Target, DNA primase from the Chryseobacterium group (possibly a single domain): MEITAIKERLSLSEVLQHYSLQPKNKMLKCFMHEDKTASLQVNLEKNFYKCHACGKTGDVIQFIEDYEKLTKHEAIKKAEGMTNPESALKNTSLGDTGDFG

Starting antibody Fv, each chain numbered sequentially: VH: EVKLLESGGGLVKPGGSLKLSCTASGIKFRDFAMSWVRQIPEKRLEWVASIDYKGTTTYPDSVAGRFTISRDNVRNILYLQMSSLRSEDTALYYCARALFPDYWGQGTLVTVSS VL: DIVMTQAAFSNPVTLGTSASISCRSTKSIDDPYENIMLYWYLQKPGQSPQLLIYQVGMRFSGVPNRFSSSGSGTDFTLRISRVEAEDVGVYYCAQEVNNRSTFGGGTKLEIK

Modelled complex:
Amino acid sequence: MEITAIKERLSLSEVLQHYSLQPKNKMLKCFMHEDKTASLQVNLEKNFYKCHACGKTGDVIQFIEDYEKLTKHEAIKKAEGMTNPESALKNTSLGDTGDFG
Amino acid sequence: EVKLLESGGGLVKPGGSLKLSCTASGIKFRDFAMSWVRQIPEKRLEWVASIDYKGTTTYPDSVAGRFTISRDNVRNILYLQMSSLRSEDTALYYCARALFPDYWGQGTLVTVSS
Amino acid sequence: DIVMTQAAFSNPVTLGTSASISCRSTKSIDDPYENIMLYWYLQKPGQSPQLLIYQVGMRFSGVPNRFSSSGSGTDFTLRISRVEAEDVGVYYCAQEVNNRSTFGGGTKLEIK
Repeated sequence: MEITAIKERLSLSEVLQHYSLQPKNKMLKCFMHEDKTASLQVNLEKNFYKCHACGKTGDVIQFIEDYEKLTKHEAIKKAEGMTNPESALKNTSLGDTGDFG
Repeated sequence: EVKLLESGGGLVKPGGSLKLSCTASGIKFRDFAMSWVRQIPEKRLEWVASIDYKGTTTYPDSVAGRFTISRDNVRNILYLQMSSLRSEDTALYYCARALFPDYWGQGTLVTVSS
Repeated sequence: DIVMTQAAFSNPVTLGTSASISCRSTKSIDDPYENIMLYWYLQKPGQSPQLLIYQVGMRFSGVPNRFSSSGSGTDFTLRISRVEAEDVGVYYCAQEVNNRSTFGGGTKLEIK
């Protein structure tokens, strides 16, 4: 599956749910460093995140890569496994950052 | 405990150059964004540079092309290279941690005067 | 760029009473999908700025609960209940959008 197709079918909300992470006021504690403030901003409409303490930003694939400490290749495979072509077809709700490439 | 200590300020003529340093301790320096913020005495604070954990830099238009922020993650030092200095660059320069500065140094004074 | 405006002085306050400090931006910093990145700092005489409030209403570590903040759109307010002598100083608001920050001009809190 193409990376653009994965990012269209997989929302950041779904990735956060997979890891049992629930943002409060659109914020999480950053996982890249010790974070006493909730410095990681999530944008669930545009499916990206940004940490205001370290500057880390990314999409759903980058989140999986950094959260699980995977290679880019492994993160793409994991993200692909979180999508289901049949389930995606039955699910009519697509993110606004979806892209068919 | 987080400690940030600036150095390298001083008197310089207009058009001159100066390099500021900030040593950091008590944090994993390489994991955090760093910023420079300046203050004209008894006046407004002004952000002048930021650098994220991977070295991506950002500047306001007022200093873009004249100032360069950089970091040495081995020695835990943040730098600000200033060139083409103007009288309006006269200020106390603070080193600070994060894009939203949470910990601040004591500042180093830069005076640009004929 | 967004300009943050503050009055240079608050009305002088009596110890133990409440104070309010206003901050206004030139355009709305709200976003329906992102938290508002609005901060308050205190600079005590002879000291560096210290973070009080982040993300509009979150108190930084060690900040007493008599400090609170609210607001949206273009208008934000820092409130200090039961003002103490140690609260004397200049209060700055600041905002961050797209890795760019701007600070207000500061409001000096004075005790009667």

The target site combines strands bearing Gln41, Asn43 and Lys50 with loops bearing Asn25 to Met27, Met32 to Ser39 and His52 to Cys54. The heavy chain lies mainly along target His52 to Lys56, while the light chain reaches toward target Met27, Thr37 and the strands. Every structure and binding outcome here is computed, not measured.

Is heavy-chain F32Y with light-chain Y33D a gain, a loss or neutral for binding?

A predicted loss against the starting design, our baseline. Heavy-chain Tyr32, in CDR-H1, keeps the contacts with target His33 and Ala53 and adds a hydrogen bond to the target's Glu34 backbone. In CDR-L1, however, aspartate replaces a ring resting against target Glu45, and the neighbouring negative charges probably repel.

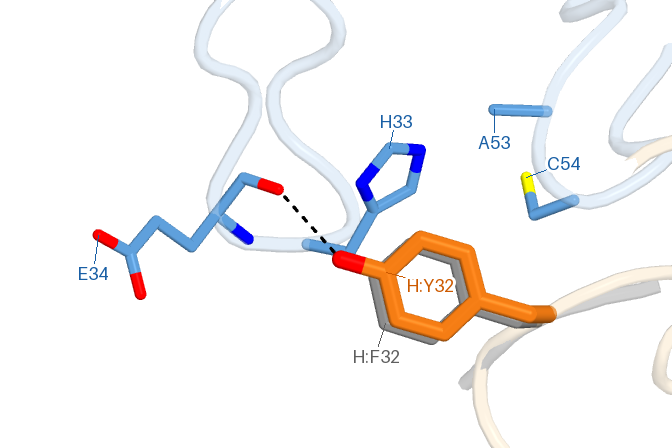
Heavy-chain F32Y near target His33, Glu34 and Ala53, with the old side chain gray, the new one orange and target residues blue. Only one of the repeated predictions is pictured each time, with dashes for its possible hydrogen bonds; some don't hold up in repeat predictions, and the text doesn't count them.

True or false: would heavy-chain L99N with light-chain E34G outperform the baseline?

False; it is predicted to underperform. In CDR-H3, asparagine keeps the backbone hydrogen bond to target His52 but loses leucine's packing there. In CDR-L1, glycine gives up glutamate's contact with target Gln41 and hydrogen bond to target Asn43. New bonds from nearby light-chain residues to target Gln41 apparently do not compensate.

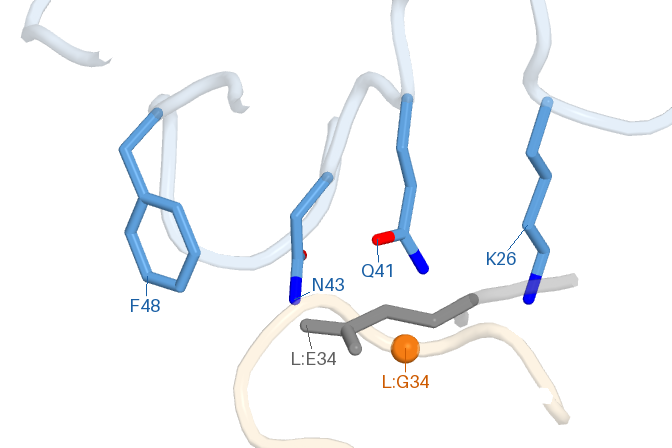
Light-chain E34G near target Lys26, Gln41 and Asn43.

Is it true that heavy-chain F32Y with light-chain N99D strengthens binding?

No, predicted binding weakens. The tyrosine again reaches the target's Glu34 backbone, and the CDR-L3 aspartate turns a hydrogen bond with target Lys50 into a salt bridge. Both look favorable, so the contacts explain little, although light-chain Met37 does lose touch with target Met27.

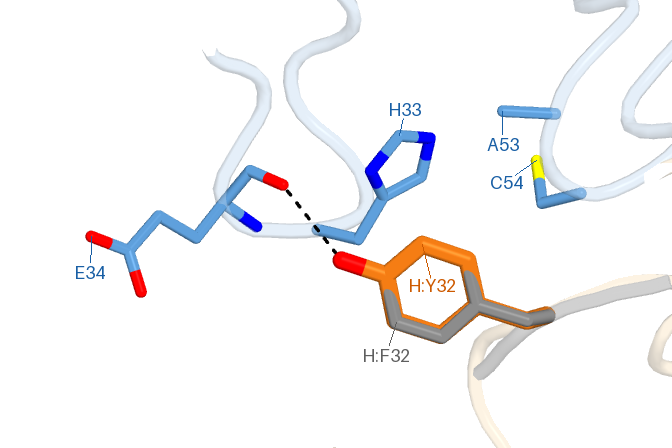
Heavy-chain F32Y near target His33, Glu34 and Ala53.

How does heavy-chain D31S with heavy-chain L99R alter recognition of the target?

Predicted recognition worsens. Heavy-chain Asp31 only grazes the target in the baseline, whereas heavy-chain Leu99 sits against target His52. A long, charged arginine may suit that spot poorly, but the variant cannot be placed reliably, so its contacts are unknown.

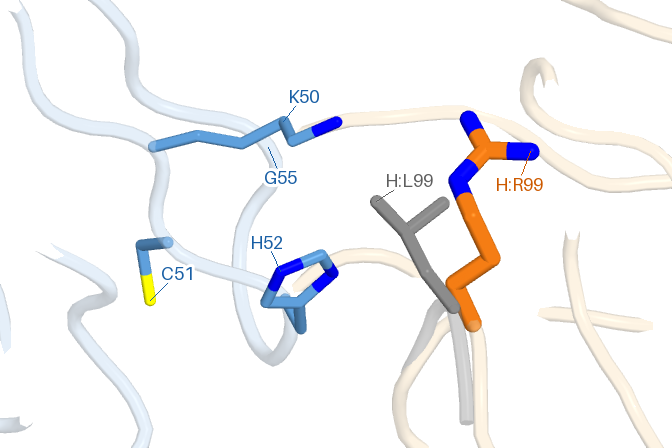
Heavy-chain L99R near target Lys50, His52 and Gly55.

Would heavy-chain F32N with light-chain Y33S bind better or worse than the baseline?

Worse, by prediction. Small polar groups replace the heavy-chain ring against target His33 and Ala53 and the light-chain ring against target Glu45. Lost packing surface is a plausible cause, though the modelled complex is too uncertain to show it.

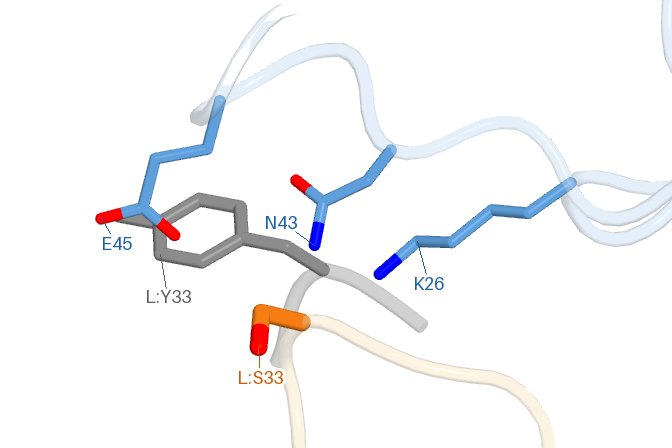
Light-chain Y33S near target Lys26, Asn43 and Glu45.

Would heavy-chain F32L with light-chain M37S be preferred over the baseline?

Yes, it is predicted to bind better and becomes the baseline. Leucine preserves the nonpolar contact with target His33 and Ala53. The CDR-L1 serine still meets target His52 but lets go of target Met27 and Gln41. Nearby contacts shift, and heavy-chain Phe100 now touches target Ser39. This rearrangement may help, but neither mutation can be credited alone.

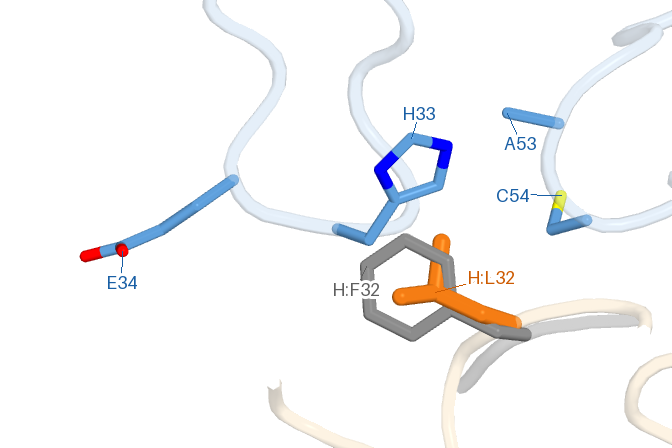
Heavy-chain F32L near target His33 and Ala53.

Does heavy-chain D31Y with heavy-chain L99M count as a gain, a loss or neutral?

A loss in predicted binding. Tyrosine, like aspartate, merely brushes target Met32, His33 and Cys54, and methionine reproduces leucine's backbone bond and packing with target His52. The contacts do not explain the decline.

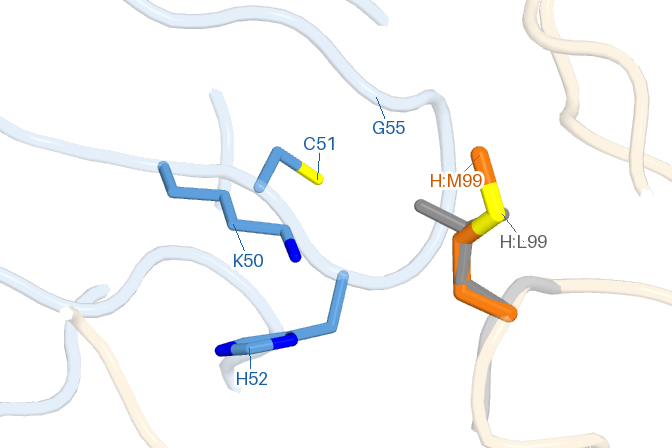
Heavy-chain L99M near target Cys51, His52 and Gly55.

True or false: would heavy-chain A98G with light-chain V56F beat the baseline?

False; it is expected to fall short. Glycine removes the methyl group resting on target Ala53 and may loosen CDR-H3. The CDR-L2 phenylalanine, replacing a valine with no stable contact, offers only a glancing touch on target Asn25.

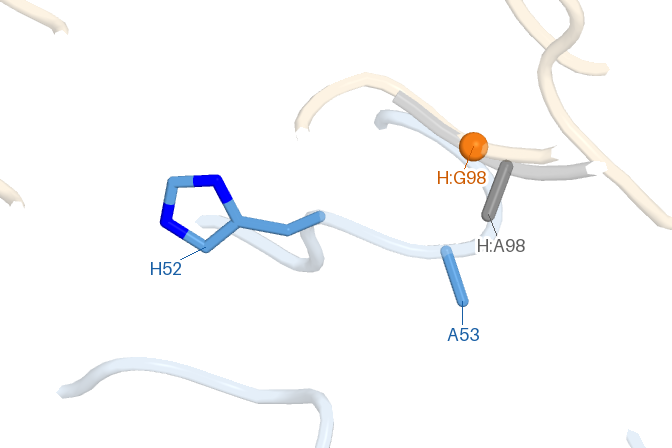
Heavy-chain A98G near target His52 and Ala53.

Is it true that heavy-chain L32I with light-chain S37K tightens binding?

No, modelled binding gets weaker. Isoleucine adds target Cys54 to leucine's contacts, and lysine meets target His52 as serine does. But light-chain Asn35 loses its hydrogen bonds to target Gln41 and Asn43, suggesting that the long, charged lysine unsettles CDR-L1.

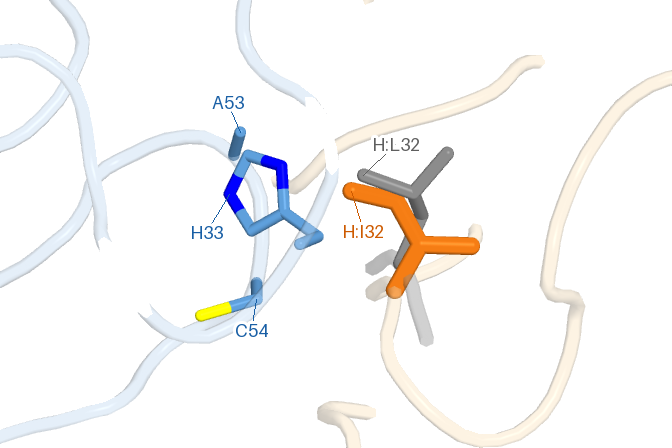
Heavy-chain L32I near target His33, Ala53 and Cys54.

What does heavy-chain A33V with heavy-chain A98N do to recognition?

Predicted recognition worsens sharply. In the baseline, heavy-chain Ala33 bonds backbone to backbone with target Ala53 and touches target Cys54, while heavy-chain Ala98 lies against target Ala53. Larger side chains may crowd this close approach, though no dependable pose emerges to confirm it.

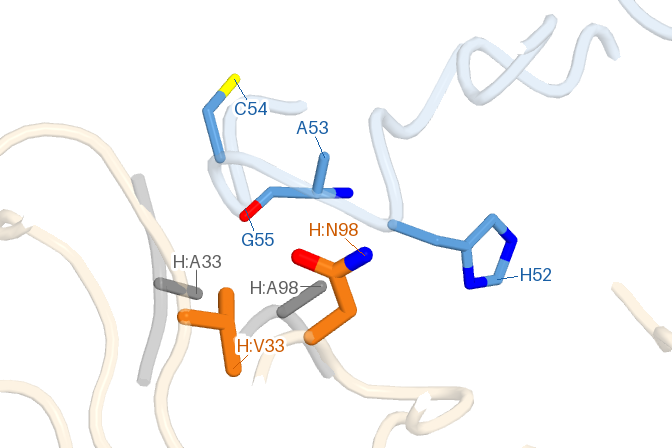
Heavy-chain A33V and A98N near target His52, Ala53 and Cys54.

Would heavy-chain L99Y with light-chain M58H bind better or worse than the baseline?

Far worse, the prediction says. Tyrosine keeps leucine's contacts with target His52 and reaches target Gly55. The CDR-L2 histidine keeps methionine's contacts with target Lys24 and Asn25, adding a bond to the former's backbone and contact with target Met27. Heavy-chain Tyr53 loses its packing against target Cys54, but that hardly explains so large a drop.

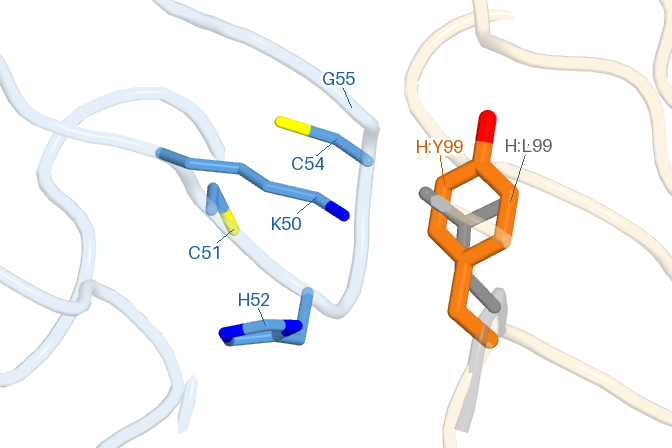
Heavy-chain L99Y near target His52, Cys54 and Gly55.

Would heavy-chain L32Y with heavy-chain L99F be preferred for engaging the target?

Yes, predicted binding improves, and this variant becomes the baseline. Phenylalanine keeps the backbone bond to target His52 and spans target His52 and Gly55, a flat ring plausibly suiting the surface a glycine leaves open. Tyrosine stays against target His33 and trades contact with target Ala53 for a hydrogen bond to target Asp35, which also forms a salt bridge with heavy-chain Arg97. Since heavy-chain Tyr32 appears in earlier losing variants, its value may depend on its partners.

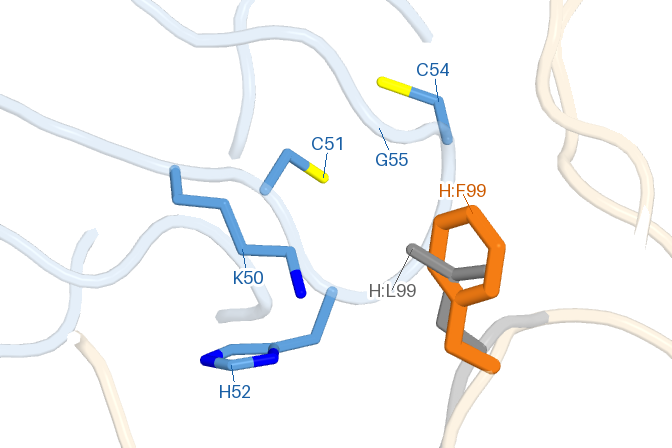
Heavy-chain L99F near target His52, Cys54 and Gly55.

Is heavy-chain D31N with light-chain S37M a gain, a loss or neutral?

A predicted gain, and both mutations enter the baseline. Asparagine, which unlike aspartate can donate a side-chain hydrogen bond, turns a faint contact into a bond with the target's Met32 backbone. The restored light-chain methionine regains nonpolar contact with target Met27. The links to target Asp35 disappear, and heavy-chain Tyr32 bonds to the target's Glu34 backbone instead. Light-chain position 37 has now accompanied gains in both directions, so neither residue is clearly superior there.

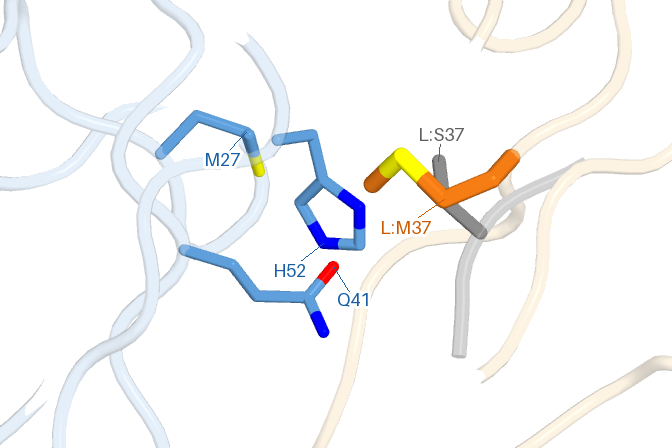
Light-chain S37M near target Met27, Gln41 and His52.

True or false: would heavy-chain Y32V with heavy-chain F99Y outperform the baseline?

False; it is predicted to do worse. Valine still touches target His33 but cannot hydrogen-bond to the target's Glu34 backbone. Tyrosine matches phenylalanine's contacts with target His52 and Gly55, yet heavy-chain Tyr53 again loses its packing against target Cys54. That recurrence hints that the extra hydroxyl disturbs the neighbouring fit.

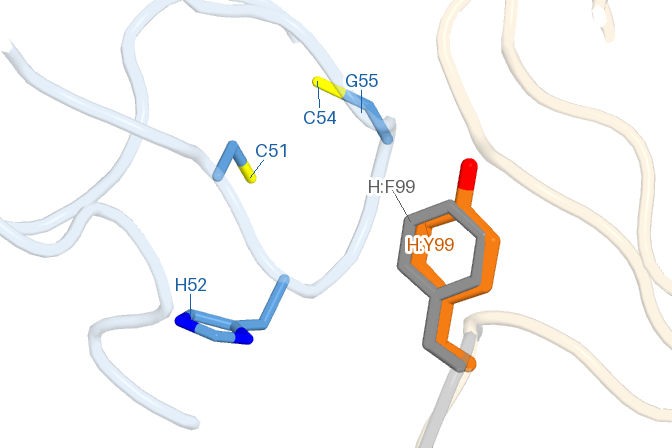
Heavy-chain F99Y near target His52, Cys54 and Gly55.

Is it true that heavy-chain D52W with light-chain F60N strengthens binding?

No, predicted binding is much weaker. Bulky tryptophan replaces a CDR-H2 aspartate that just skirts target Cys54 and Gly55, and asparagine replaces the CDR-L2 ring lying on target Thr37. Crowding and lost packing are both possible, but the pose is too uncertain to tell.

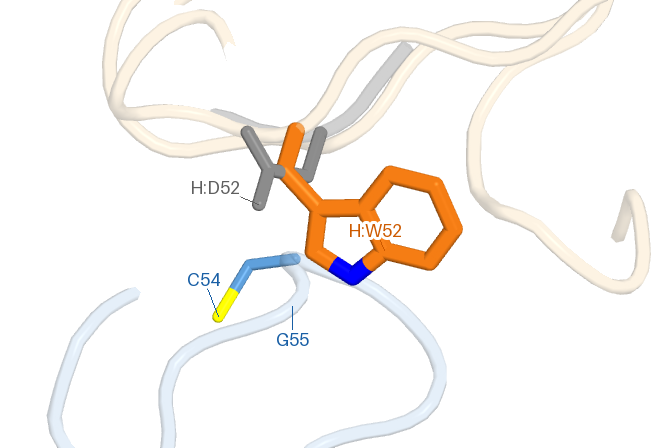
Heavy-chain D52W near target Cys54 and Gly55.

How does heavy-chain F99L with light-chain Y33D change recognition?

Modelled recognition becomes much poorer. Leucine holds target His52 but no longer reaches target Gly55. Aspartate stays against target Glu45, where tyrosine carries no competing charge. Heavy-chain Phe100 also loses target Ala53, and light-chain Met37 loses target Met27, so the cost is probably spread across both chains.

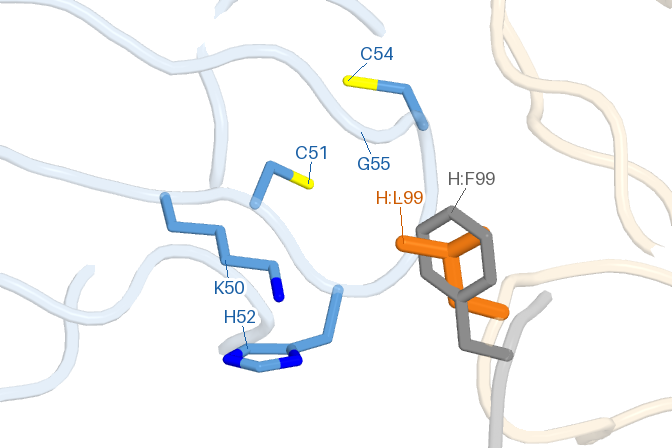
Heavy-chain F99L near target His52 and Gly55.

Would heavy-chain F99L with heavy-chain F100L bind better or worse than the baseline?

Far worse, by prediction. Heavy-chain Leu99 again misses target Gly55, and heavy-chain Leu100 scarcely reaches target His52, where phenylalanine covers both target His52 and Ala53. Light-chain Tyr54 and Gln55 lose hydrogen bonds to the target backbone at Lys36 and Thr37. The paired rings appear to help seat both chains, and a salt bridge from light-chain Glu96 to target Lys50 does not make up for them.

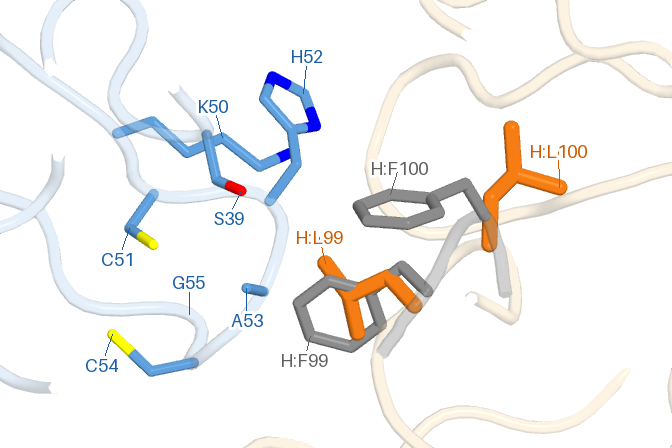
Heavy-chain F99L and F100L near target His52, Ala53 and Gly55.

Which design comes out best?

It carries heavy-chain D31N, F32Y and L99F with the original light chain. It is predicted to bind far better than the starting design, and its interface is modelled with confidence.

Its sequence: VH: EVKLLESGGGLVKPGGSLKLSCTASGIKFRNYAMSWVRQIPEKRLEWVASIDYKGTTTYPDSVAGRFTISRDNVRNILYLQMSSLRSEDTALYYCARAFFPDYWGQGTLVTVSS VL: DIVMTQAAFSNPVTLGTSASISCRSTKSIDDPYENIMLYWYLQKPGQSPQLLIYQVGMRFSGVPNRFSSSGSGTDFTLRISRVEAEDVGVYYCAQEVNNRSTFGGGTKLEIK

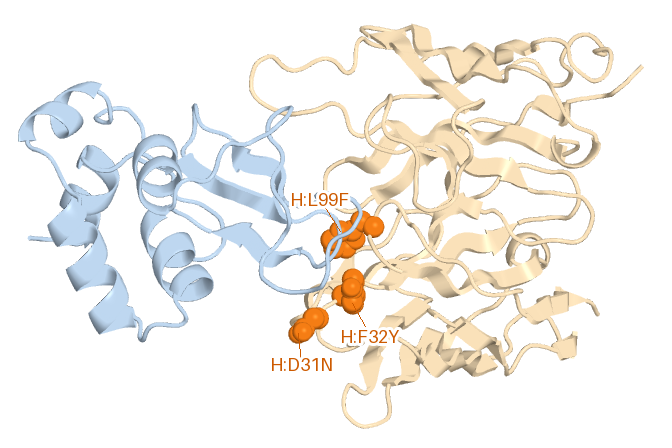
The whole final complex, with the target pale blue, the binder pale orange and side chains that differ from the start as orange spheres.

What does this target want from a binder?

The predictions favor a close fit around target His52 to Gly55. Phenylalanines at heavy-chain 99 and 100 cover this stretch, small alanines at heavy-chain 33 and 98 sit snugly against it, and heavy-chain Tyr53 extends the contact to target Lys56. Beside them, heavy-chain Asn31 and Tyr32 supply hydrogen-bonding groups for the target backbone at Met32 and Glu34.

In the light chain, the predictions favor keeping Tyr33 against target Glu45, polar Glu34 and Asn35 by target Gln41, and Glu96 and Asn99 by target His52 and Lys50. Uncharged methionine or serine suits light-chain 37, while light-chain Tyr54 and Phe60 provide aromatic cover for target Thr37.

They disfavor acid facing target Glu45, extra bulk beside target Ala53 and Cys54, and replacing either CDR-H3 phenylalanine, even with tyrosine at heavy-chain 99. An added hydrogen bond or salt bridge is no guarantee of better predicted binding. Because every variant changes two residues at once, these preferences for individual positions remain inferences.